# Mutating a minibinder against a metallo-beta-lactamase domain protein

The target was a metallo-beta-lactamase domain-containing protein from unclassified Chloroflexota.

Target sequence: MSLAFRWLGVAGVELRVDGQRLAVDPFFTRPSLMGLINPVRPNAQLVAEKLPACEFVLVTHSHWDHIMDVPDVLRHTQATAIGSVNTCQLLRVLGVDDLQLKETQAGDKLSLGAF

Starting minibinder: SDKYQDILKDIAKNVKKKYLGSKEYYDVLISEVKKFFKKIGVSKSFIKGFEILINSYKKNKGKLLLKEIKKAVKKIKKPGNKYLLIYIFDILIN

Structure prediction before any mutation:
């Protein structure tokens, strides 16, 4: 058994154990606040290219500014997202199905498949 | 480089320096950010969504209540702008 690691850019990492993948803070789309004039959306095609498969997404509490790509990751991978109550609320507002969300808090110990 | 992000970070930094921990903090933050939004032509509906979100966060002592966030996002006419609202919220609060 081995742990594989891949940097996704910025603060994003992918961990792989026994063929299962955990993405931590996947962030690929770089929004511009010029989009307040000409609105933009997350780049779903870039997300699918950079992270074509994963089973779990961990969204750390300190990276709310990096949740923009998480809905597209969850949509195309069918992964479960793990995050704080506030993070899960933001993801629900962005259209994430409650069945794909797992709320957690500091100090929780979780078993996530092979992790 | 995103000049609007830099300006918002400066606004947040200056308001935090003077008002963090005071009862006026969130009201001053809203006021200063609204002045900037109006200056660059941000829609009234986006500004309203922003106000609702920050006031909800203040009222609920840092807890995001789904019903109130949905109310804020409902003001957002263009679907992509709800992502920018959340991004701006993070810049200002964290």
């Amino acid at each position: 058994m081995s742990l594989a690691f891949r940097w996704l850019g910025v603060a994003g990492v992918e961990l792989r154990v026994d063929g299962q993948r955990l993405a931590v803070d996947p962030f690929f789309t770089r929004p511009s606040l010029m989009g307040l004039i000409n609105p933009v959306r997350p780049n779903a095609q870039l997300v699918a290219e950079k992270l074509p498969a994963c089973e779990f997404v961990l969204v750390t509490h300190s990276h709310w500014d990096h949740i923009m790509d998480v809905p597209d990751v969850l949509r195309h991978t069918q992964a479960t997202a793990i995050g704080s109550v506030n993070t899960c609320q933001l993801l629900r507002v962005l259209g994430v199905d409650d069945l794909q969300l797992k709320e957690t808090q500091a100090g929780d110990k979780l078993s996530l498949g092979a992790f | 480089s995103d000049k609007y992000q830099d300006i918002l970070k400066d606004i947040a930094k200056n308001v935090k320096k003077k008002y963090l921990g005071s009862k006026e903090y969130y009201d001053v933050l809203i006021s200063e950010v609204k002045k900037f939004f109006k200056k660059i032509g941000v829609s009234k509906s986006f500004i309203k969504g922003f106000e609702i979100l920050i006031n909800s966060y203040k009222k609920n002592k840092g807890k995001l209540l789904l019903k109130e966030i949905k109310k804020a996002v409902k003001k957002i006419k263009k679907p992509g702008n709800k992502y920018l609202l959340i991004y701006i919220f993070d810049i200002l609060i964290n």

All structures and changes in binding described here were computational predictions, not measurements.

## Round 1

The binder mutations Q5->L/L64->R weakened predicted binding relative to the starting design, the first parent. Binder L64 had rested against target W64, N86 and L90, while Q5 only grazed the target. The variant could not be placed reliably, but a charged arginine plausibly suited that largely nonpolar patch less well than leucine.

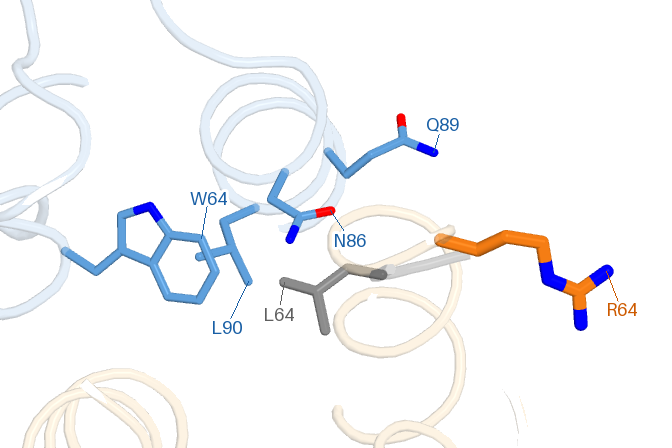
Binder L64->R overlaid on the parent's pose near target W64, N86, Q89 and L90, with the old side chain gray, the new one orange and target residues blue. Only one of the repeated predictions is pictured each time, with dashes for its possible hydrogen bonds; the text counts only contacts that most of the models share.

## Round 2

With G62->H/Y87->L, predicted binding was weaker than the parent's. Binder Y87 had lain against target P31, L33 and D65, and the backbone of binder G62 had hydrogen-bonded to target N86. No dependable pose emerged, so the loss of the broad aromatic ring was only a possible cause.

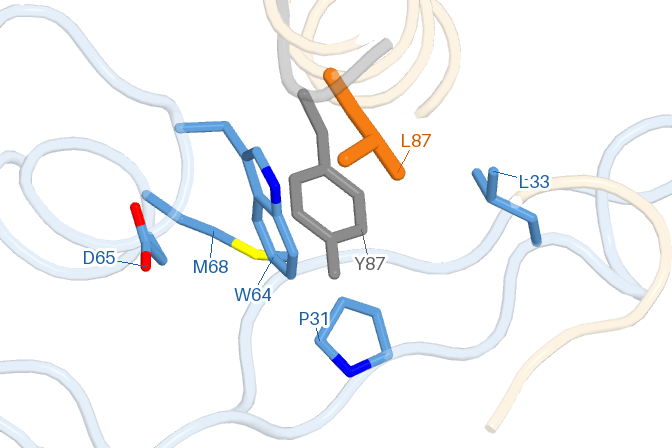
Binder Y87->L beside target P31, L33, W64, D65 and M68.

## Round 3

L64->M/N94->Q gave weaker predicted binding. Binder N94, at the chain's end, had only brushed target W64, whereas binder L64 was well seated. Methionine is hydrophobic but unbranched, so shape may have mattered at position 64, though the variant's placement was too uncertain to tell.

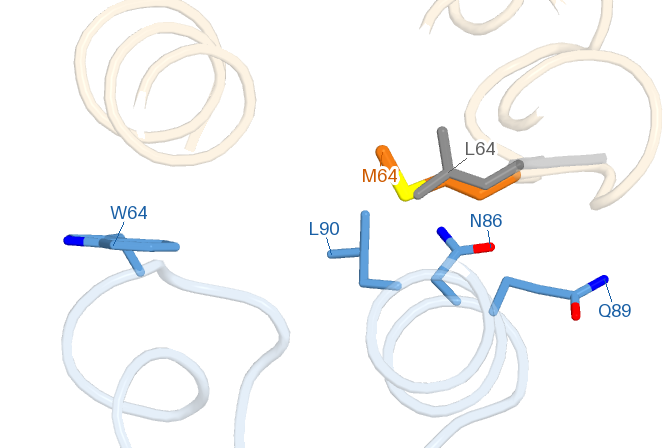
Binder L64->M among target W64, N86, Q89 and L90.

## Round 4

K82->E/L84->K strengthened predicted binding, and this variant became the parent. Both positions lay in the binder's fifth helix. Where leucine had touched target G35 and L36, binder K84 hydrogen-bonded to the backbone of target L36, I37 and N38 and leaned on L36 and V40. Lysine can suit such a loop, offering a nonpolar stem and an amine for exposed carbonyls. Binder position 82 reversed its charge but stayed against target L94. Either mutation could have supplied the gain.

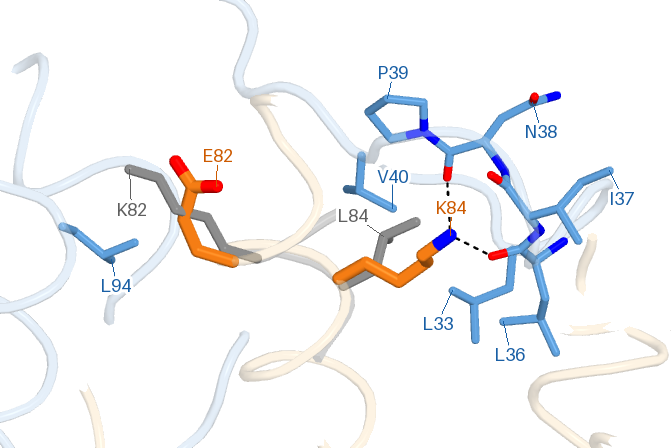
Binder K82->E/L84->K with target L33, L36 through V40, and L94.

## Round 5

Predicted binding became much stronger with I40->V/K63->A/D90->S, and all three were carried forward. Binder D90, in the fifth helix, had held a negative charge near target D65. Neutral serine kept the hydrogen bond to the backbone of target W64 and settled against D65. Binder positions 40 and 63 kept their contacts, while binder F37 newly reached target L36. Relief of charge repulsion was the likeliest explanation, although the serine was not tested alone.

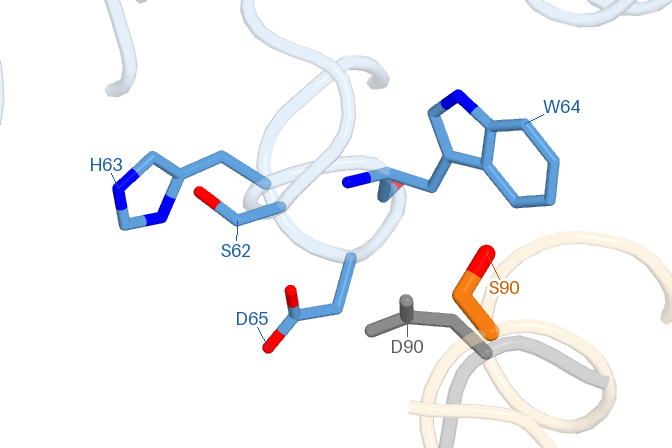
Binder D90->S next to target S62, H63, W64 and D65.

## Round 6

L64->P/L66->I made predicted binding much weaker than the new parent's. Binder P64 retained only target W64, losing the backbone hydrogen bonds to target N86 and Q89, and the bond from binder G62 vanished too. Binder position 66 shifted from target R92 to Q89. Proline has no amide hydrogen and restricts the backbone, so it may have disrupted this loop.

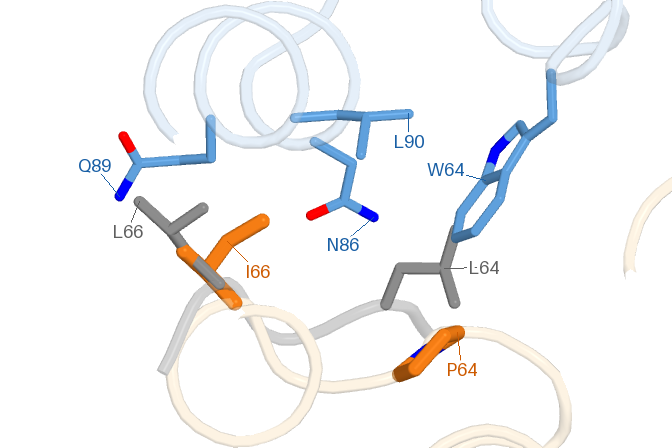
Binder L64->P/L66->I near target W64, N86, Q89 and L90, with the parent overlaid on the new pose.

## Round 7

Q5->E/D27->S left predicted binding essentially unchanged, and the parent was retained. Binder position 5 still skimmed target L33, while position 27, in the second helix, had no lasting contact in either form. These peripheral sites appeared to tolerate changes in charge.

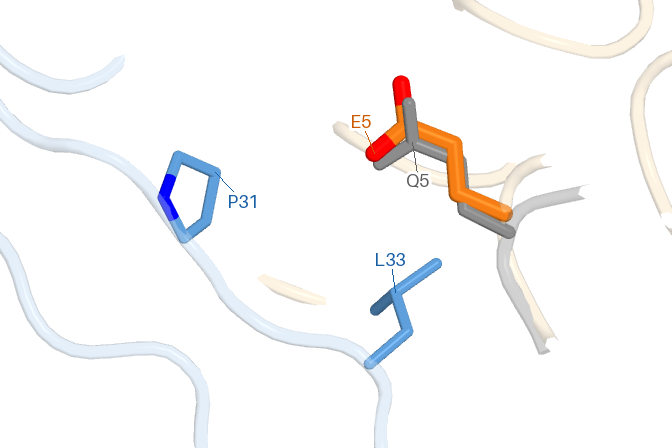
Binder Q5->E near target P31 and L33.

## Round 8

After L66->Q/Y87->K, predicted binding was weaker. Binder Q66 still met target R92. Binder K87 kept target P31, L33 and D65 but no longer reached M68. A positive charge beside an aspartate might look attractive, yet the result suggested that covering the surrounding nonpolar surface with a ring was worth more.

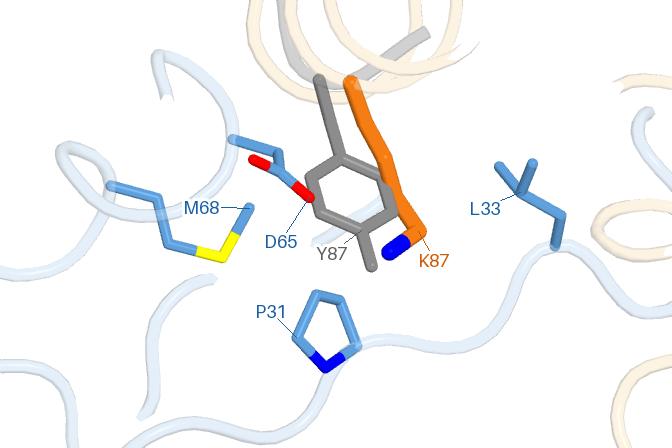
Binder Y87->K with target P31, L33, D65 and M68.

## Round 9

L8->V/A63->M/N94->Q made little difference to predicted binding and was not kept. Binder positions 8 and 63 remained marginal. Binder Q94 formed hydrogen bonds to the backbone of target H63 and W64, but binder F37 lost target L36 and binder L64 lost target W64. The gains and losses may have cancelled.

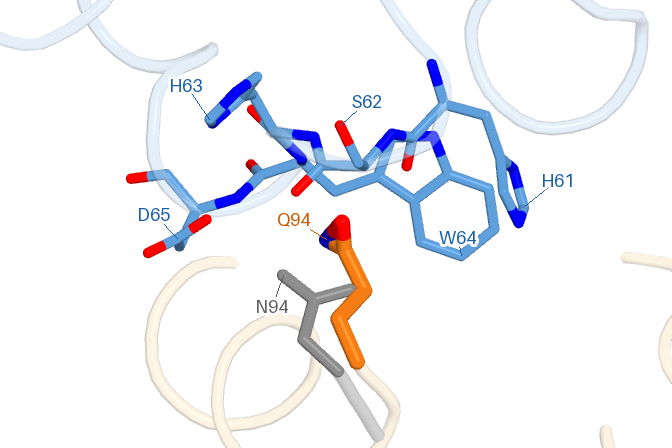
Binder N94->Q along the target loop from H61 to D65.

## Round 10

Much weaker predicted binding followed L64->E/E82->R/I91->L. The mutations put a charge in place of the leucine facing target W64 and L90, reversed the charge beside target L94, and reshaped a residue near target L33. Without a trustworthy pose, their effects could not be separated.

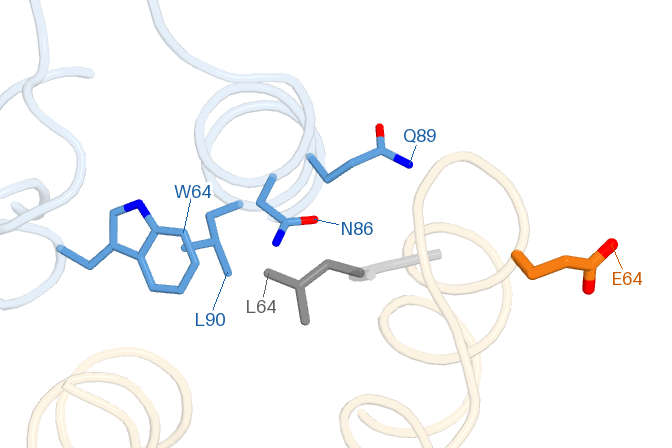
Binder L64->E overlaid on the parent's pose beside target W64, N86, Q89 and L90.

## Round 11

L8->F/Y57->N weakened predicted binding. Binder F8, in the first helix, gained contact with target L33 and L36, while position 57, in the third, lost a faint contact with target N86. These contacts did not explain the decline. Either mutation might have disturbed the binder's own packing.

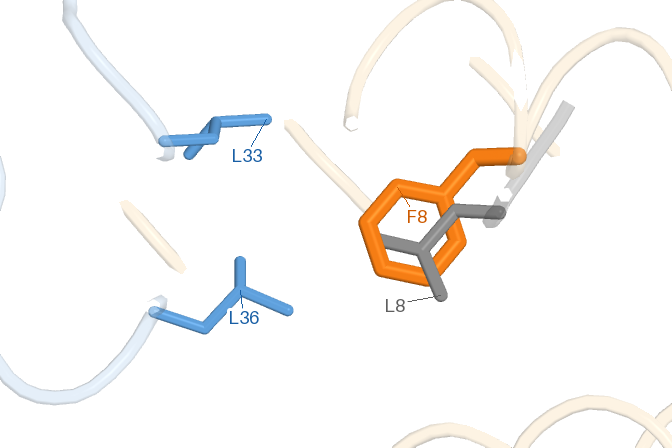
Binder L8->F beside target L33 and L36.

## Round 12

The Y83->L/I91->M variant was predicted to bind much more weakly. Binder Y83 had spanned target P42, M68 and L94, whereas leucine gained V40 but lost M68. Binder M91 met target W64, and binder Y87 came away from target P31 and L33. A shorter side chain at 83, a new contact at 91, or both may have unseated the fifth helix.

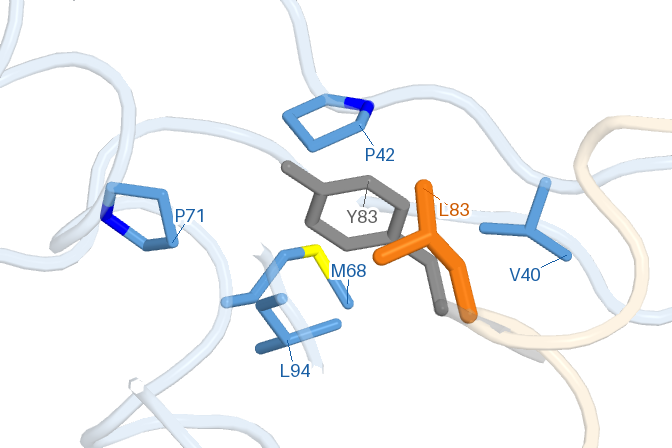
Binder Y83->L among target V40, P42, M68, P71 and L94.

## Round 13

L64->H/Y83->F left predicted binding far weaker. Binder F83 preserved the tyrosine's contacts and added target V40. Binder H64, however, had no stable hold on the target, and the hydrogen bond from binder G62 to target N86 disappeared. The detached loop was the likelier cause, though a role for the tyrosine hydroxyl could not be excluded.

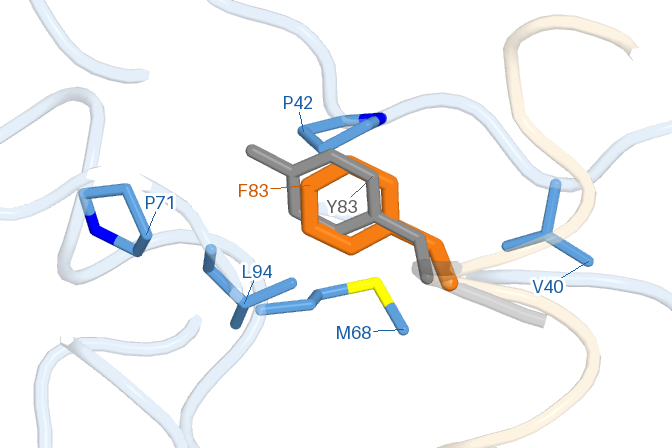
Binder Y83->F among target V40, P42, M68, P71 and L94.

## Round 14

With E82->D/F89->Y/I91->F, predicted binding was much weaker. Binder D82 stayed on target L94, but Y89 moved from target W64 to L90, and F91 found no consistent partner. Binder Y87 and S90 both lost their packing against target D65. Larger rings may have shifted the fifth helix, and the shorter acid may also have contributed.

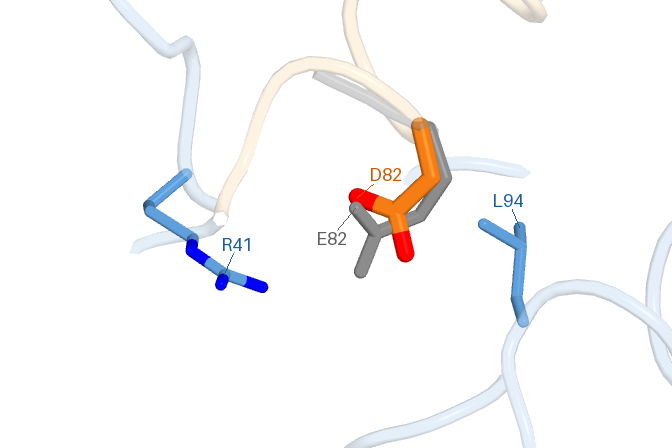
Binder E82->D near target R41 and L94.

## Round 15

G62->H/K84->L produced about the same predicted binding, so the parent stayed. Binder H62 kept the hydrogen bond to target N86, which came from the backbone. Binder L84 exchanged the lysine's hydrogen bonds for nonpolar contact with target L36, still touching V40. This hinted that K82->E had mattered more in round 4, and that Y87->L had caused the loss in round 2.

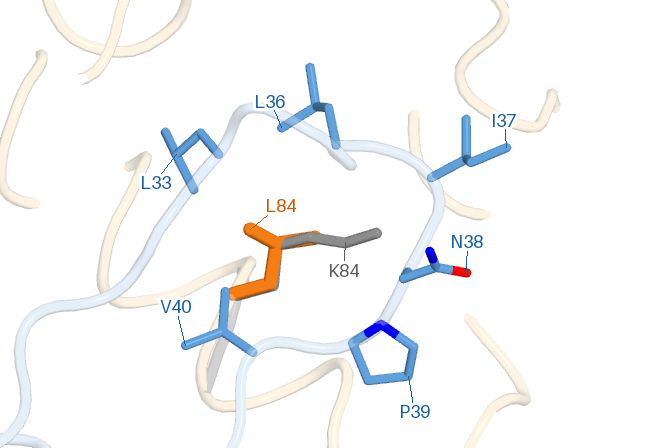
Binder K84->L beside target L33 and L36 through V40.

## Round 16

D27->S/P79->E gave stronger predicted binding and became the parent. Binder P79, in the loop before the fifth helix, had only grazed target P39 and R41. The backbone of binder E79 hydrogen-bonded to target R41, and binder N81 settled onto target P39. Removing proline may have freed the loop to approach. Binder S27 had no steady contact and had appeared in neutral round 7, making position 79 the more probable source.

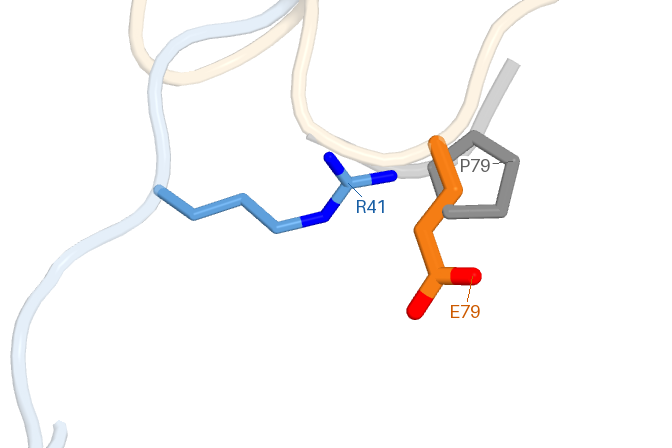
Binder P79->E next to target R41.

## Round 17

Q5->L/V40->I/E82->K greatly weakened predicted binding relative to that parent. Binder L5 gained contact with target L33, and I40 stayed on target L36, although binder F36 lost it. Binder K82 left target L94, and binder I86 left target V93. The result fitted a preference for glutamate at 82 without isolating it.

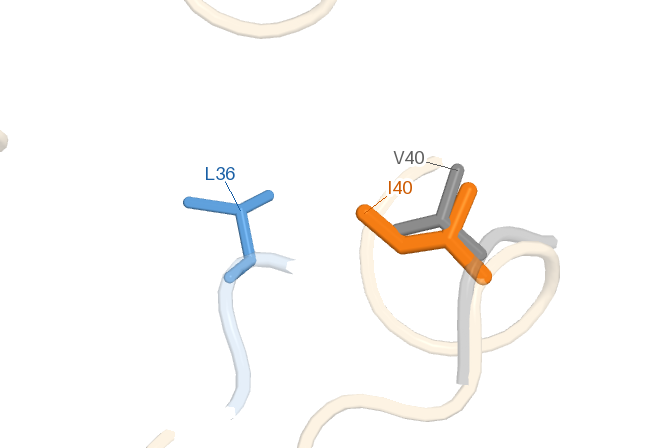
Binder V40->I beside target L36.

## Round 18

Predicted binding was weaker for Q5->E/L65->A/E82->R. Binder positions 5 and 65 remained at the fringe, while R82 only skimmed target V93 and L94. A positive charge here might be unfavorable near target R41, although shortening binder L65 could also have loosened its loop.

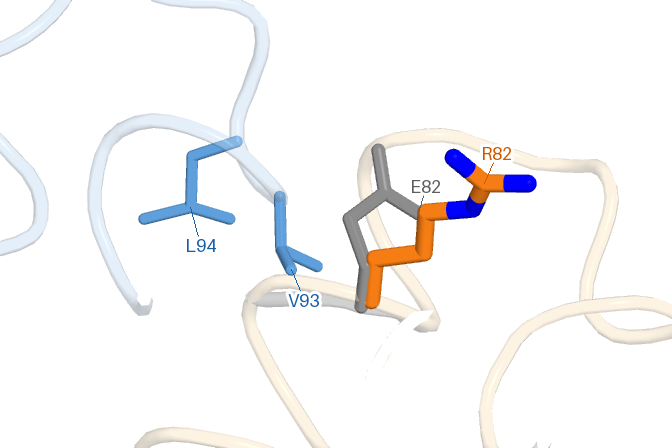
Binder E82->R near target V93 and L94.

## Round 19

Y57->T/F89->Y resulted in much weaker predicted binding. Binder T57 lost the tyrosine's slight contacts with target W64 and N86. Binder Y89 scarcely reached target W64, against which phenylalanine had packed. As in round 14, the added hydroxyl may have displaced the ring, but both rounds included other mutations.

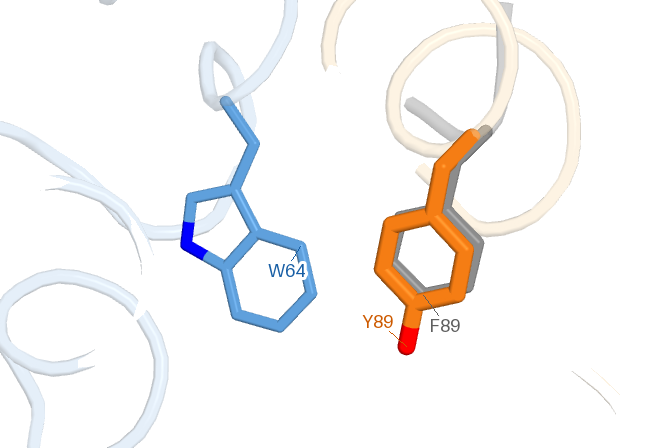
Binder F89->Y beside target W64.

## The best design and what the predictions favored

The best design came from round 16. It carried D27->S/I40->V/K63->A/P79->E/K82->E/L84->K/D90->S, with a confidently modelled interface and much stronger predicted binding than the start.

Final sequence: SDKYQDILKDIAKNVKKKYLGSKEYYSVLISEVKKFFKKVGVSKSFIKGFEILINSYKKNKGALLLKEIKKAVKKIKKEGNEYKLIYIFSILIN

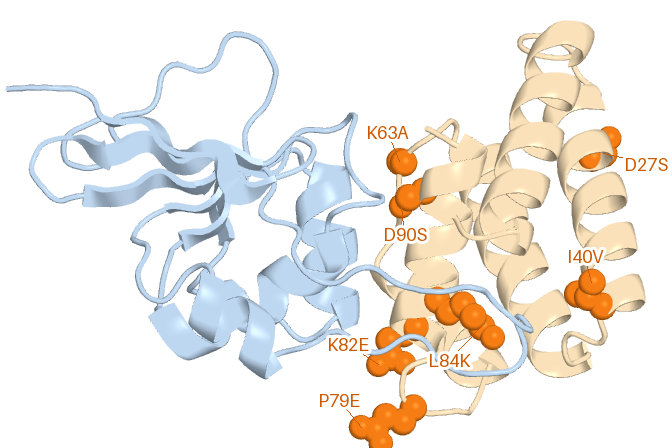
The final complex, with the target pale blue, the binder pale orange and side chains that differ from the start as orange spheres.

Because mutations came in groups, preferences at single positions remained inferences. The predictions favored well-fitted nonpolar contacts: binder L64 against target W64 and L90, with its backbone bonded to target N86 and Q89, and aromatic rings along the fifth helix. There, binder Y83 covered target P42, M68 and L94, binder Y87 covered target P31, L33 and M68, and binder F89 met target W64. Binder Y4, F36, F37, V40 and V42 surrounded target L36.

Around this core, the predictions favored a small, neutral hydrogen-bonding residue at binder position 90, glutamate at 82, and glutamate over proline at 79. Position 84 accepted lysine or leucine. They argued against an acid facing target D65, a positive charge at binder position 82, tyrosine at 89, removing the rings at 57, 83 or 87, and every tested replacement of binder L64.